# Substitutions in a nanobody against a Tissierellia YlxR domain-containing protein

The starting design is a nanobody (VHH) that sits across a mostly helical face of a YlxR domain-containing protein from Tissierellia.

Target sequence: MRRCVVCMEGAPKNELLRIVKTDDGVVFDKSGKMNGRGAYVMKDEKCLLSPKLRDKLQAALKINIKNEDFEVLLDNIKKESE

Starting nanobody: EVQLVESGGGTVQPGGSLRLSCEVSGTISKIVFGGWDRQAPGKQRELVATISSNGWTYYADSVKGRFAISRDKDKNTVYLEMNNLKPEDTAVYYCDVAAYDRGSDGQIESWGQGTQVTVSS

Here is the predicted structure of the unmutated complex.
């Protein structure tokens, strides 16, 4: 069980996406095994398309996310949700 | 500094259509997320629809197939086409946006004042 950083509800890991801080920004951790600080978001458009998503990720990962890196993250998450 | 102008609300009969607009101005470069919440009398505010900068959309189950959200990239405007309106769609509709700040590597979130939609026979 992990808690979604957007809605703060707990769910099994398979109902969540893991986002990990990297040296170059943030990435969707498809395997769930990447090293580093991670944050979890529900596989639910209410959380994934929330205007609060970026701020919640920045707080949980203790980083600033550049605009272009956030755009790339959104594209990758969209592809994984299709 | 960000300003939101909501328009397109009004009163229609059941089965009618309306188009809501949310025009965003100020020190932004583009809308990242745009959407509408609504609040009917005596009910909690609920998410109706959202669209992201990459075109990803969400609709509440109660409006799927009847409402369509879209954006105009050139005008920083988000639209909600509402078709086959029902009395239960009666509510104040609020635009909610997150946009990239033009002057910094950051994000601005802003909400509109709301526009009334009334569906009555």
């Amino acid at each position: 069980m992990r808690r979604c950083v957007v809605c703060m509800e707990g769910a099994p890991k398979n109902e969540l996406l893991r986002i990990v801080k990297t040296d170059d920004g943030v990435v969707f951790d498809k395997s769930g095994k990447m090293n580093g600080r991670g944050a979890y978001v529900m596989k639910d458009e209410k959380c994934l398309l929330s205007p609060k998503l970026r701020d919640k990720l920045q707080a949980a990962l203790k980083i600033n996310i550049k605009n272009e890196d956030f755009e790339v993250l959104l594209d990758n998450i969209k592809k994984e949700s299709e | 500094e960000v300003q939101l102008v909501e328009s397109g609300g009004g009163t229609v009969q059941p089965g009618g259509s309306l188009r809501l607009s949310c025009e965003v101005s100020g020190t932004i470069s583009k809308i990242v997320f745009g959407g509408w919440d609504r609040q009917a009398p005596g009910k909690q505010r609920e998410l109706v629809a959202t669209i992201s900068s990459n075109g990803w959309t969400y609709y509440a189950d109660s409006v799927k197939g009847r409402f369509a959200i879209s954006r105009d990239k050139d005008k920083n405007t988000v639209y909600l086409e509402m078709n086959n309106l029902k009395p239960e769609d009666t509510a104040v509709y609020y635009c909610d946006v997150a946009a990239y700040d033009r002057g910094s590597d950051g994000q601005i979130e802003s909400w509109g004042q709301g526009t009334q939609v009334t569906v009555s026979s």

The complexes described here are models, and every binding outcome is predicted from them rather than measured. Numbering is sequential along each chain, and residues belong to the nanobody unless marked as the target's.

In CDR1, F33 lies against target L49, S50, P51, F70 and L74. CDR2 lays W56 and Y58 near target E45, while CDR3 reaches target P51 and the region around target N67. Each candidate is built on, and compared with, the best design so far, called the parent.

## Candidate 1: Y58->N/D105->S/G106->R

Y58 rests on target E45 and K46. D105 touches target K66 and hydrogen-bonds to the target N67 backbone, while G106 grazes target R54 and N67. The calculation strongly disfavors this candidate, and no reliable binding mode emerges. Lost aromatic surface or crowding by arginine could be responsible.

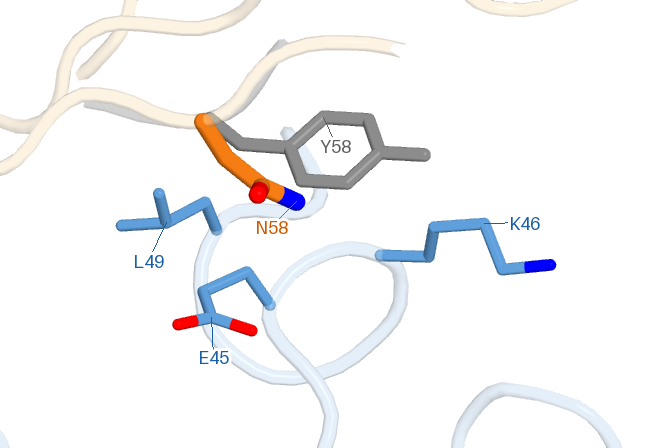
Y58->N is overlaid on the parent's pose, with the old side chain gray, the new one orange, and target E45, K46 and L49 blue. Only one of the repeated predictions is pictured each time, with dashes for its possible hydrogen bonds; some don't hold up in repeat predictions, and the text doesn't count them.

## Candidate 2: W56->I/G106->Q

W56 spans target E45, L48, L49, I77, K78 and S81, whereas G106 makes only glancing contact. Binding is predicted to weaken greatly, and the nanobody's placement becomes uncertain. Isoleucine probably cannot cover the surface that the broad indole does, although the glycine substitution may also hurt.

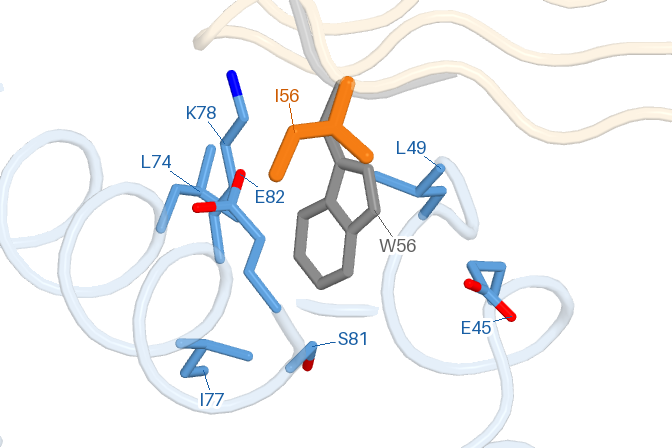
W56->I is superimposed on the parent's pose beside target E45, L49, I77 and K78.

## Candidate 3: D105->Y/E109->Q

D105 bonds to target N67 but sits near the like charge of target E68. E109 touches target P51 and forms a salt bridge with target K52. This pair is heavily disfavored by the calculation, with no convincing complex. Tyrosine may be too bulky here, but its effect cannot be separated from the glutamine's.

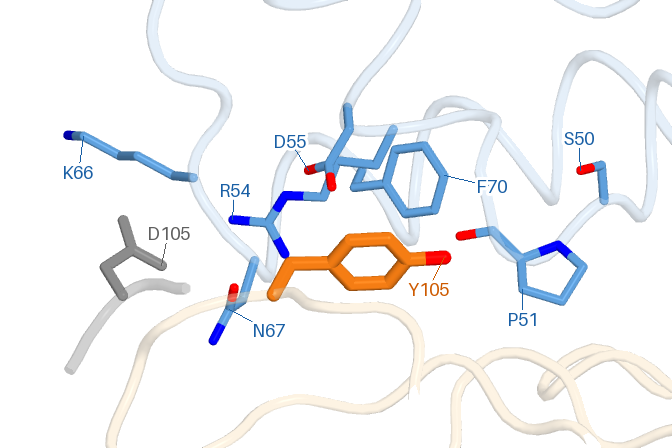
D105->Y is laid onto the parent's pose near target R54, K66 and N67.

## Candidate 4: V32->L/S53->I/E109->L

V32 touches target F70, S53 hydrogen-bonds to target E71, and E109 pairs with target K52. Together the substitutions are predicted to strengthen binding, and this becomes the parent.

L32 keeps target F70, I53 leans against target E71, and L109 stays on target P51 without the salt bridge. Q107 gains a hydrogen bond to target D55. Meanwhile, K30 loses its salt bridge to target E71, and N54 and Y100 lose bonds to the target backbone. Added nonpolar surface plausibly outweighs these polar losses, though no single substitution can claim the gain.

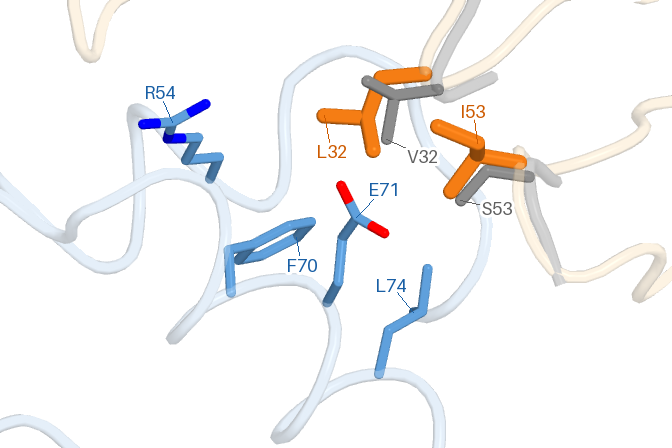
V32->L and S53->I appear with target R54, F70, E71 and L74.

## Candidate 5: T50->Y/S52->N

T50 sits against target L49, and S52 just brushes target L49 and L74. Predicted binding falls sharply, and the model finds no dependable arrangement. Both side chains grow, which suggests there is little spare room around target L49.

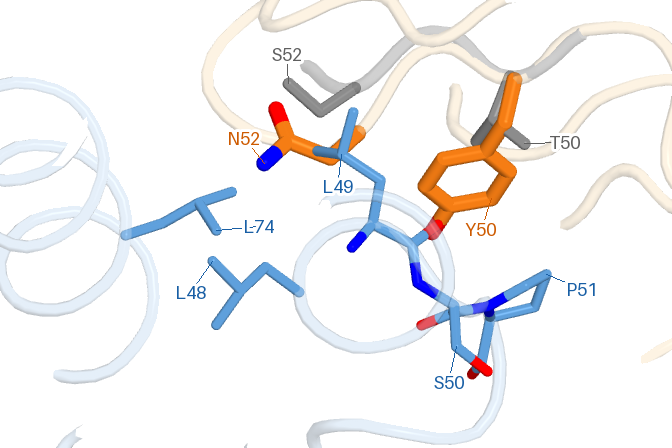
T50->Y/S52->N is overlaid on the parent's pose near target L48, L49 and L74.

## Candidate 6: S104->Y/L109->K

S104 skims target N67, and L109 lies on target P51. The calculation disfavors the result by a wide margin.

Y104 still only skims target N67, K109 has no lasting partner, and L47 leaves target K46. New contacts from W56, Y58 and Y100 to target E45, L49 and N67, respectively, do not compensate. Losing the nonpolar contact with the proline is a likely cost, and target K52 may repel the lysine.

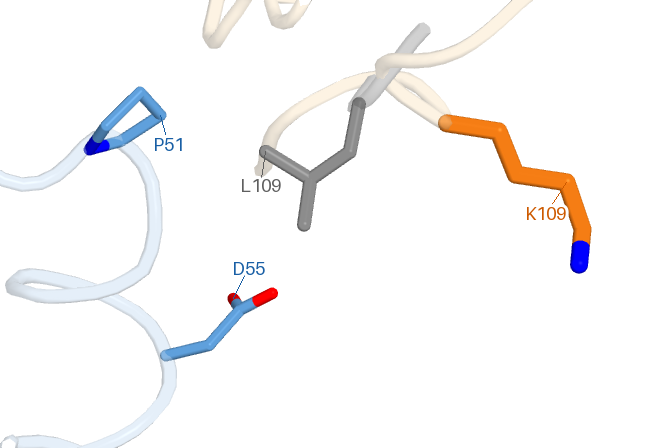
L109->K is shown with target P51 and D55.

## Candidate 7: L32->I/I53->K/L109->E

L32, I53 and L109 contact target F70, E71 and P51, respectively. Replacing them is predicted to weaken binding severely. No trustworthy complex results, so nothing supports the salt bridge one might expect between K53 and target E71. The starting design accommodates E109, which hints that the other substitutions contribute.

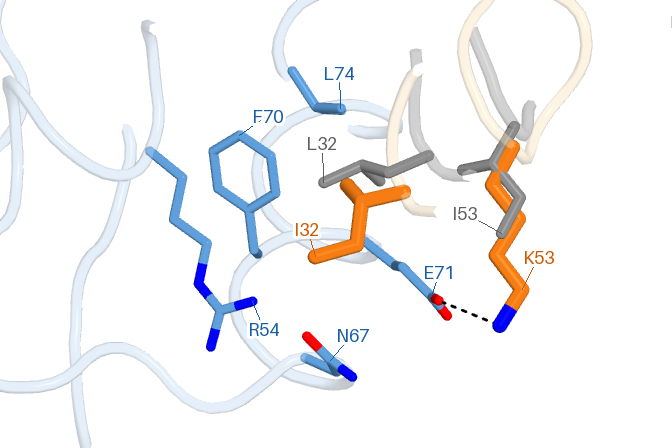
L32->I and I53->K are drawn beside target F70, E71 and L74.

## Candidate 8: L32->V/F33->K

L32 touches target F70, while F33 occupies the patch around target L49, P51, F70 and L74. This candidate is strongly disfavored by the calculation and has no settled orientation. Since valine merely restores the starting residue, the likelier problem is burying a charged lysine among nonpolar side chains.

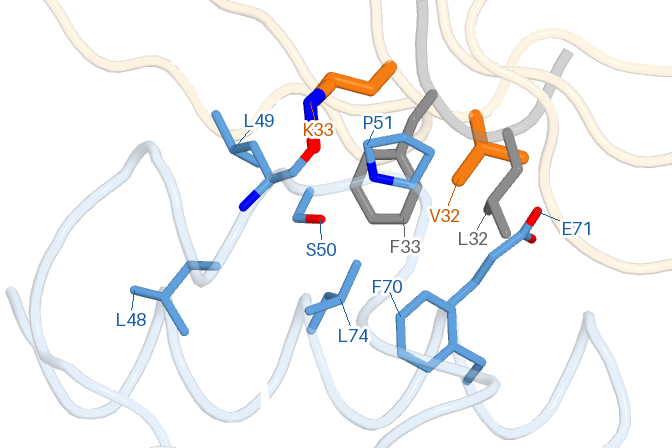
L32->V/F33->K appears with target L49, P51, F70 and L74.

## Candidate 9: D101->R/S104->T

D101 has no persistent target contact, and S104 only grazes target N67. The calculation favors this pair, so both carry forward into the new parent.

T104 hydrogen-bonds through its backbone to target N67, and D105 is no longer close to target E68. R101 has no stable partner. The loop may settle more comfortably, or its less negative charge may suit this acidic stretch of the target.

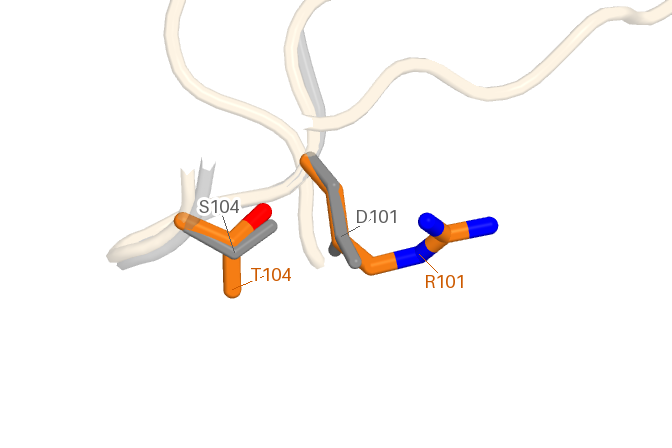
D101->R/S104->T is shown with no target residue near enough to draw.

## Candidate 10: S52->G/Y100->F

S52 lightly touches target L49. Y100 lies against target N67 and E71 and hydrogen-bonds to the latter. The prediction is much weaker binding, without a well-defined complex. The missing tyrosine hydroxyl is one plausible cause, and a CDR2 loosened by glycine is another.

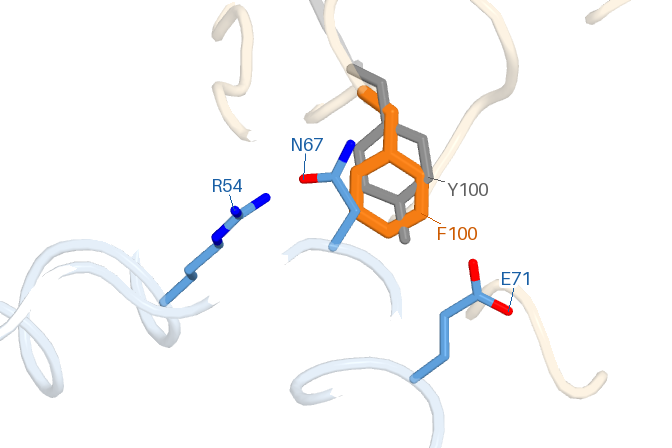
Y100->F is pictured with target R54, N67 and E71.

## Candidate 11: L32->T/D105->L/Q107->D

L32 meets target F70, and D105 engages target R54, K66 and N67. Q107 touches target R54 and hydrogen-bonds to target D55. The calculation comes out heavily against this set and cannot place it reliably. D107 could be repelled by target D55, while leucine at 105 offers no side-chain hydrogen bond and threonine at 32 less nonpolar surface.

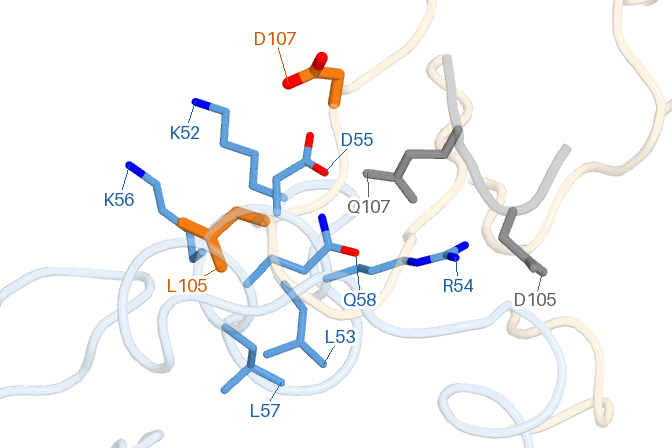
D105->L and Q107->D are laid onto the parent's pose near target R54, D55 and Q58.

## Candidate 12: L32->Y/T104->V

L32 rests on target F70, and the T104 backbone bonds to target N67. These substitutions are predicted to weaken binding substantially.

Y32 still reaches target F70, but V104 hardly contacts target N67, which now bonds to the G106 backbone. D105 also loses its backbone bond to target R54. Valine resembles threonine in shape, so the hydroxyl may help organize the loop, though the larger Y32 could share the blame.

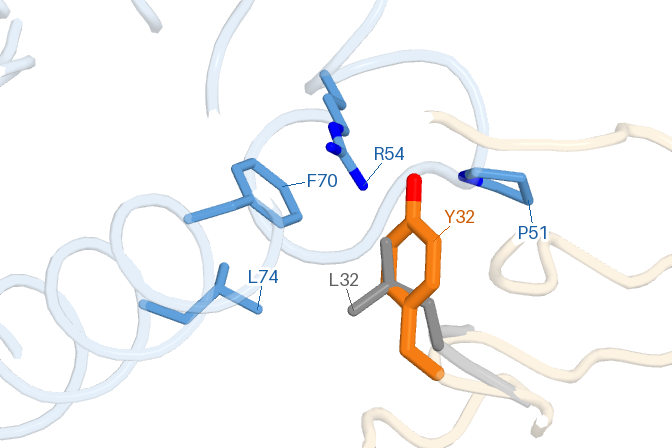
L32->Y is shown among target P51, R54, F70 and L74.

## Candidate 13: F33->P/Y58->R

F33 covers the patch around target L49 and F70, and Y58 lies along target E45 and K46. The pair is strongly disfavored by the calculation, leaving the binding mode unresolved. Removing both aromatic rings probably costs too much packing, and proline may also distort CDR1.

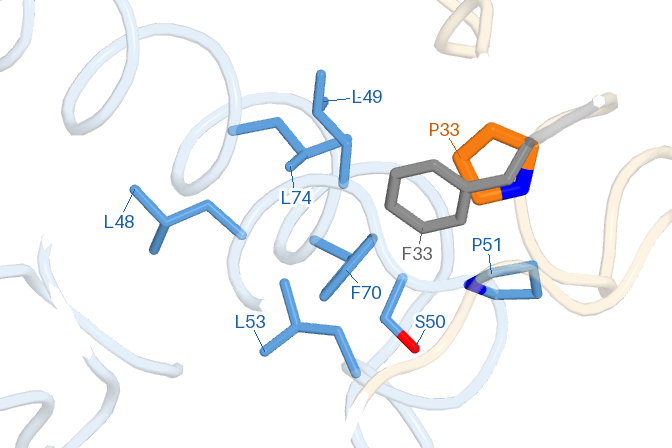
F33->P is superimposed on the parent's pose with target L49, P51, F70 and L74.

## Candidate 14: F33->V/Y100->H

F33 contacts target L49, S50, P51, F70 and L74, while Y100 engages target N67 and E71. Computed binding is far weaker than the parent's.

V33 retains only target P51, and I53 leaves target E71. H100 hydrogen-bonds to target R54, N67 and E71, and K30 regains its salt bridge, but D105 again approaches target E68. The added polar contacts apparently cannot make up for an underfilled hydrophobic patch.

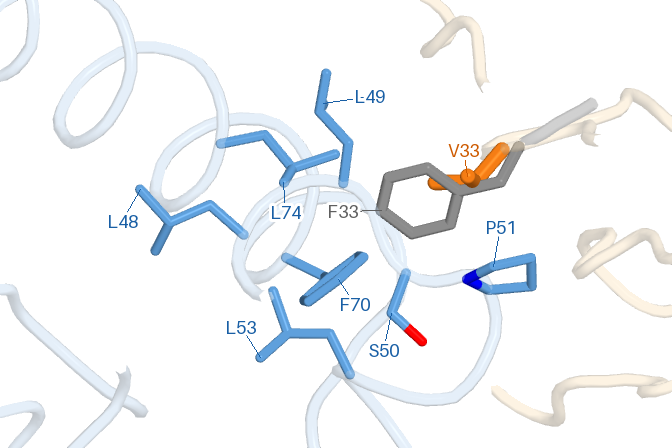
F33->V appears with target L49, P51, F70 and L74.

## Candidate 15: K30->N/D96->F

Neither K30 nor D96 holds a consistent target contact in the parent. The pair is predicted to strengthen binding, and both substitutions are kept.

F96 now lies against target P51, while N30 stays unengaged. Y58 gains target L49, whereas F33, L47 and A98 lose target S50, K46 and P51, respectively. Aromatic rings sit well against proline, making F96 the likelier contributor, although it is not tested alone.

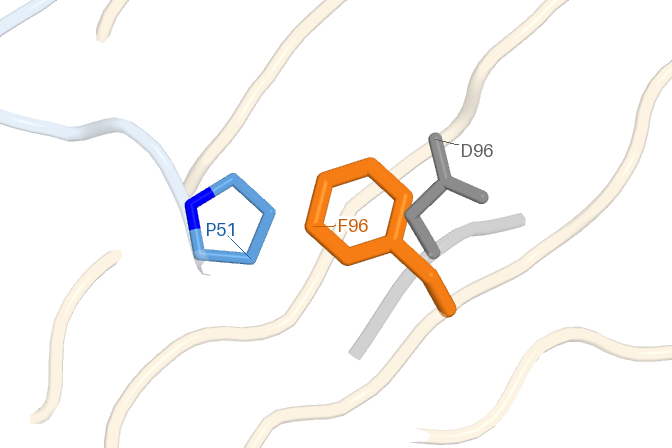
D96->F is drawn next to target P51.

## Candidate 16: F33->K/F96->Y

F33 touches target L49, P51, F70 and L74, and F96 shares that proline. The calculation strongly disfavors this candidate and yields no credible complex. As in candidate 8, lysine in the hydrophobic patch is the main suspect, so little can be concluded about Y96.

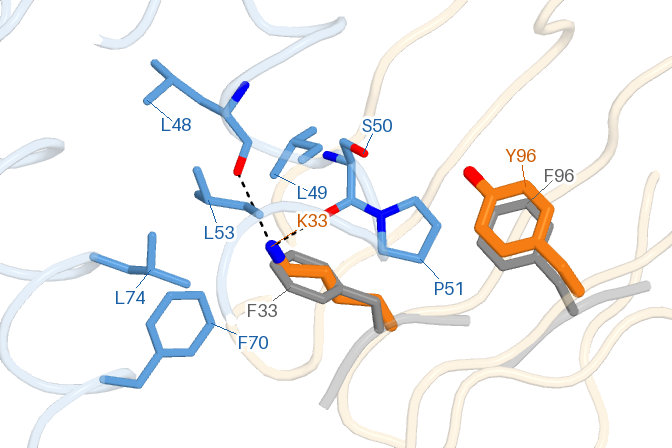
F33->K/F96->Y is shown with target L49, P51, F70 and L74.

## The resulting design

Candidate 15 is the best overall, with predicted binding far stronger than the start and a confidently modeled interface. It carries K30->N/V32->L/S53->I/D96->F/D101->R/S104->T/E109->L.

Final nanobody: EVQLVESGGGTVQPGGSLRLSCEVSGTISNILFGGWDRQAPGKQRELVATISINGWTYYADSVKGRFAISRDKDKNTVYLEMNNLKPEDTAVYYCFVAAYRRGTDGQILSWGQGTQVTVSS

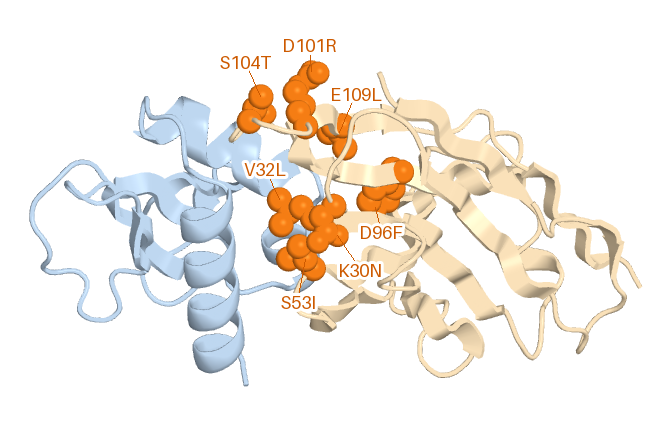
The whole final complex has the target in pale blue and the nanobody in pale orange, with side chains that differ from the start as orange spheres.

## What this target wants from a binder

The predictions favor a hydrophobic center: F33 against target L49, P51, F70 and L74, with the aromatic W56 and Y58 covering the surface around target E45 and L49. Nonpolar side chains extend it, with L32 on target F70, I53 alongside target E71, and F96 and L109 around target P51.

At the rim, the favored models keep hydrogen bonds from N54 to target D75 and K78, Y100 to target E71, T104 and D105 to target N67, and Q107 to target D55.

Because every candidate combines substitutions, rules for single positions remain inferences. The predictions nevertheless argue against shrinking or charging the central aromatics, enlarging positions 50, 52 and 106, putting lysine at 109, or stripping CDR3 of its hydrogen-bonding groups.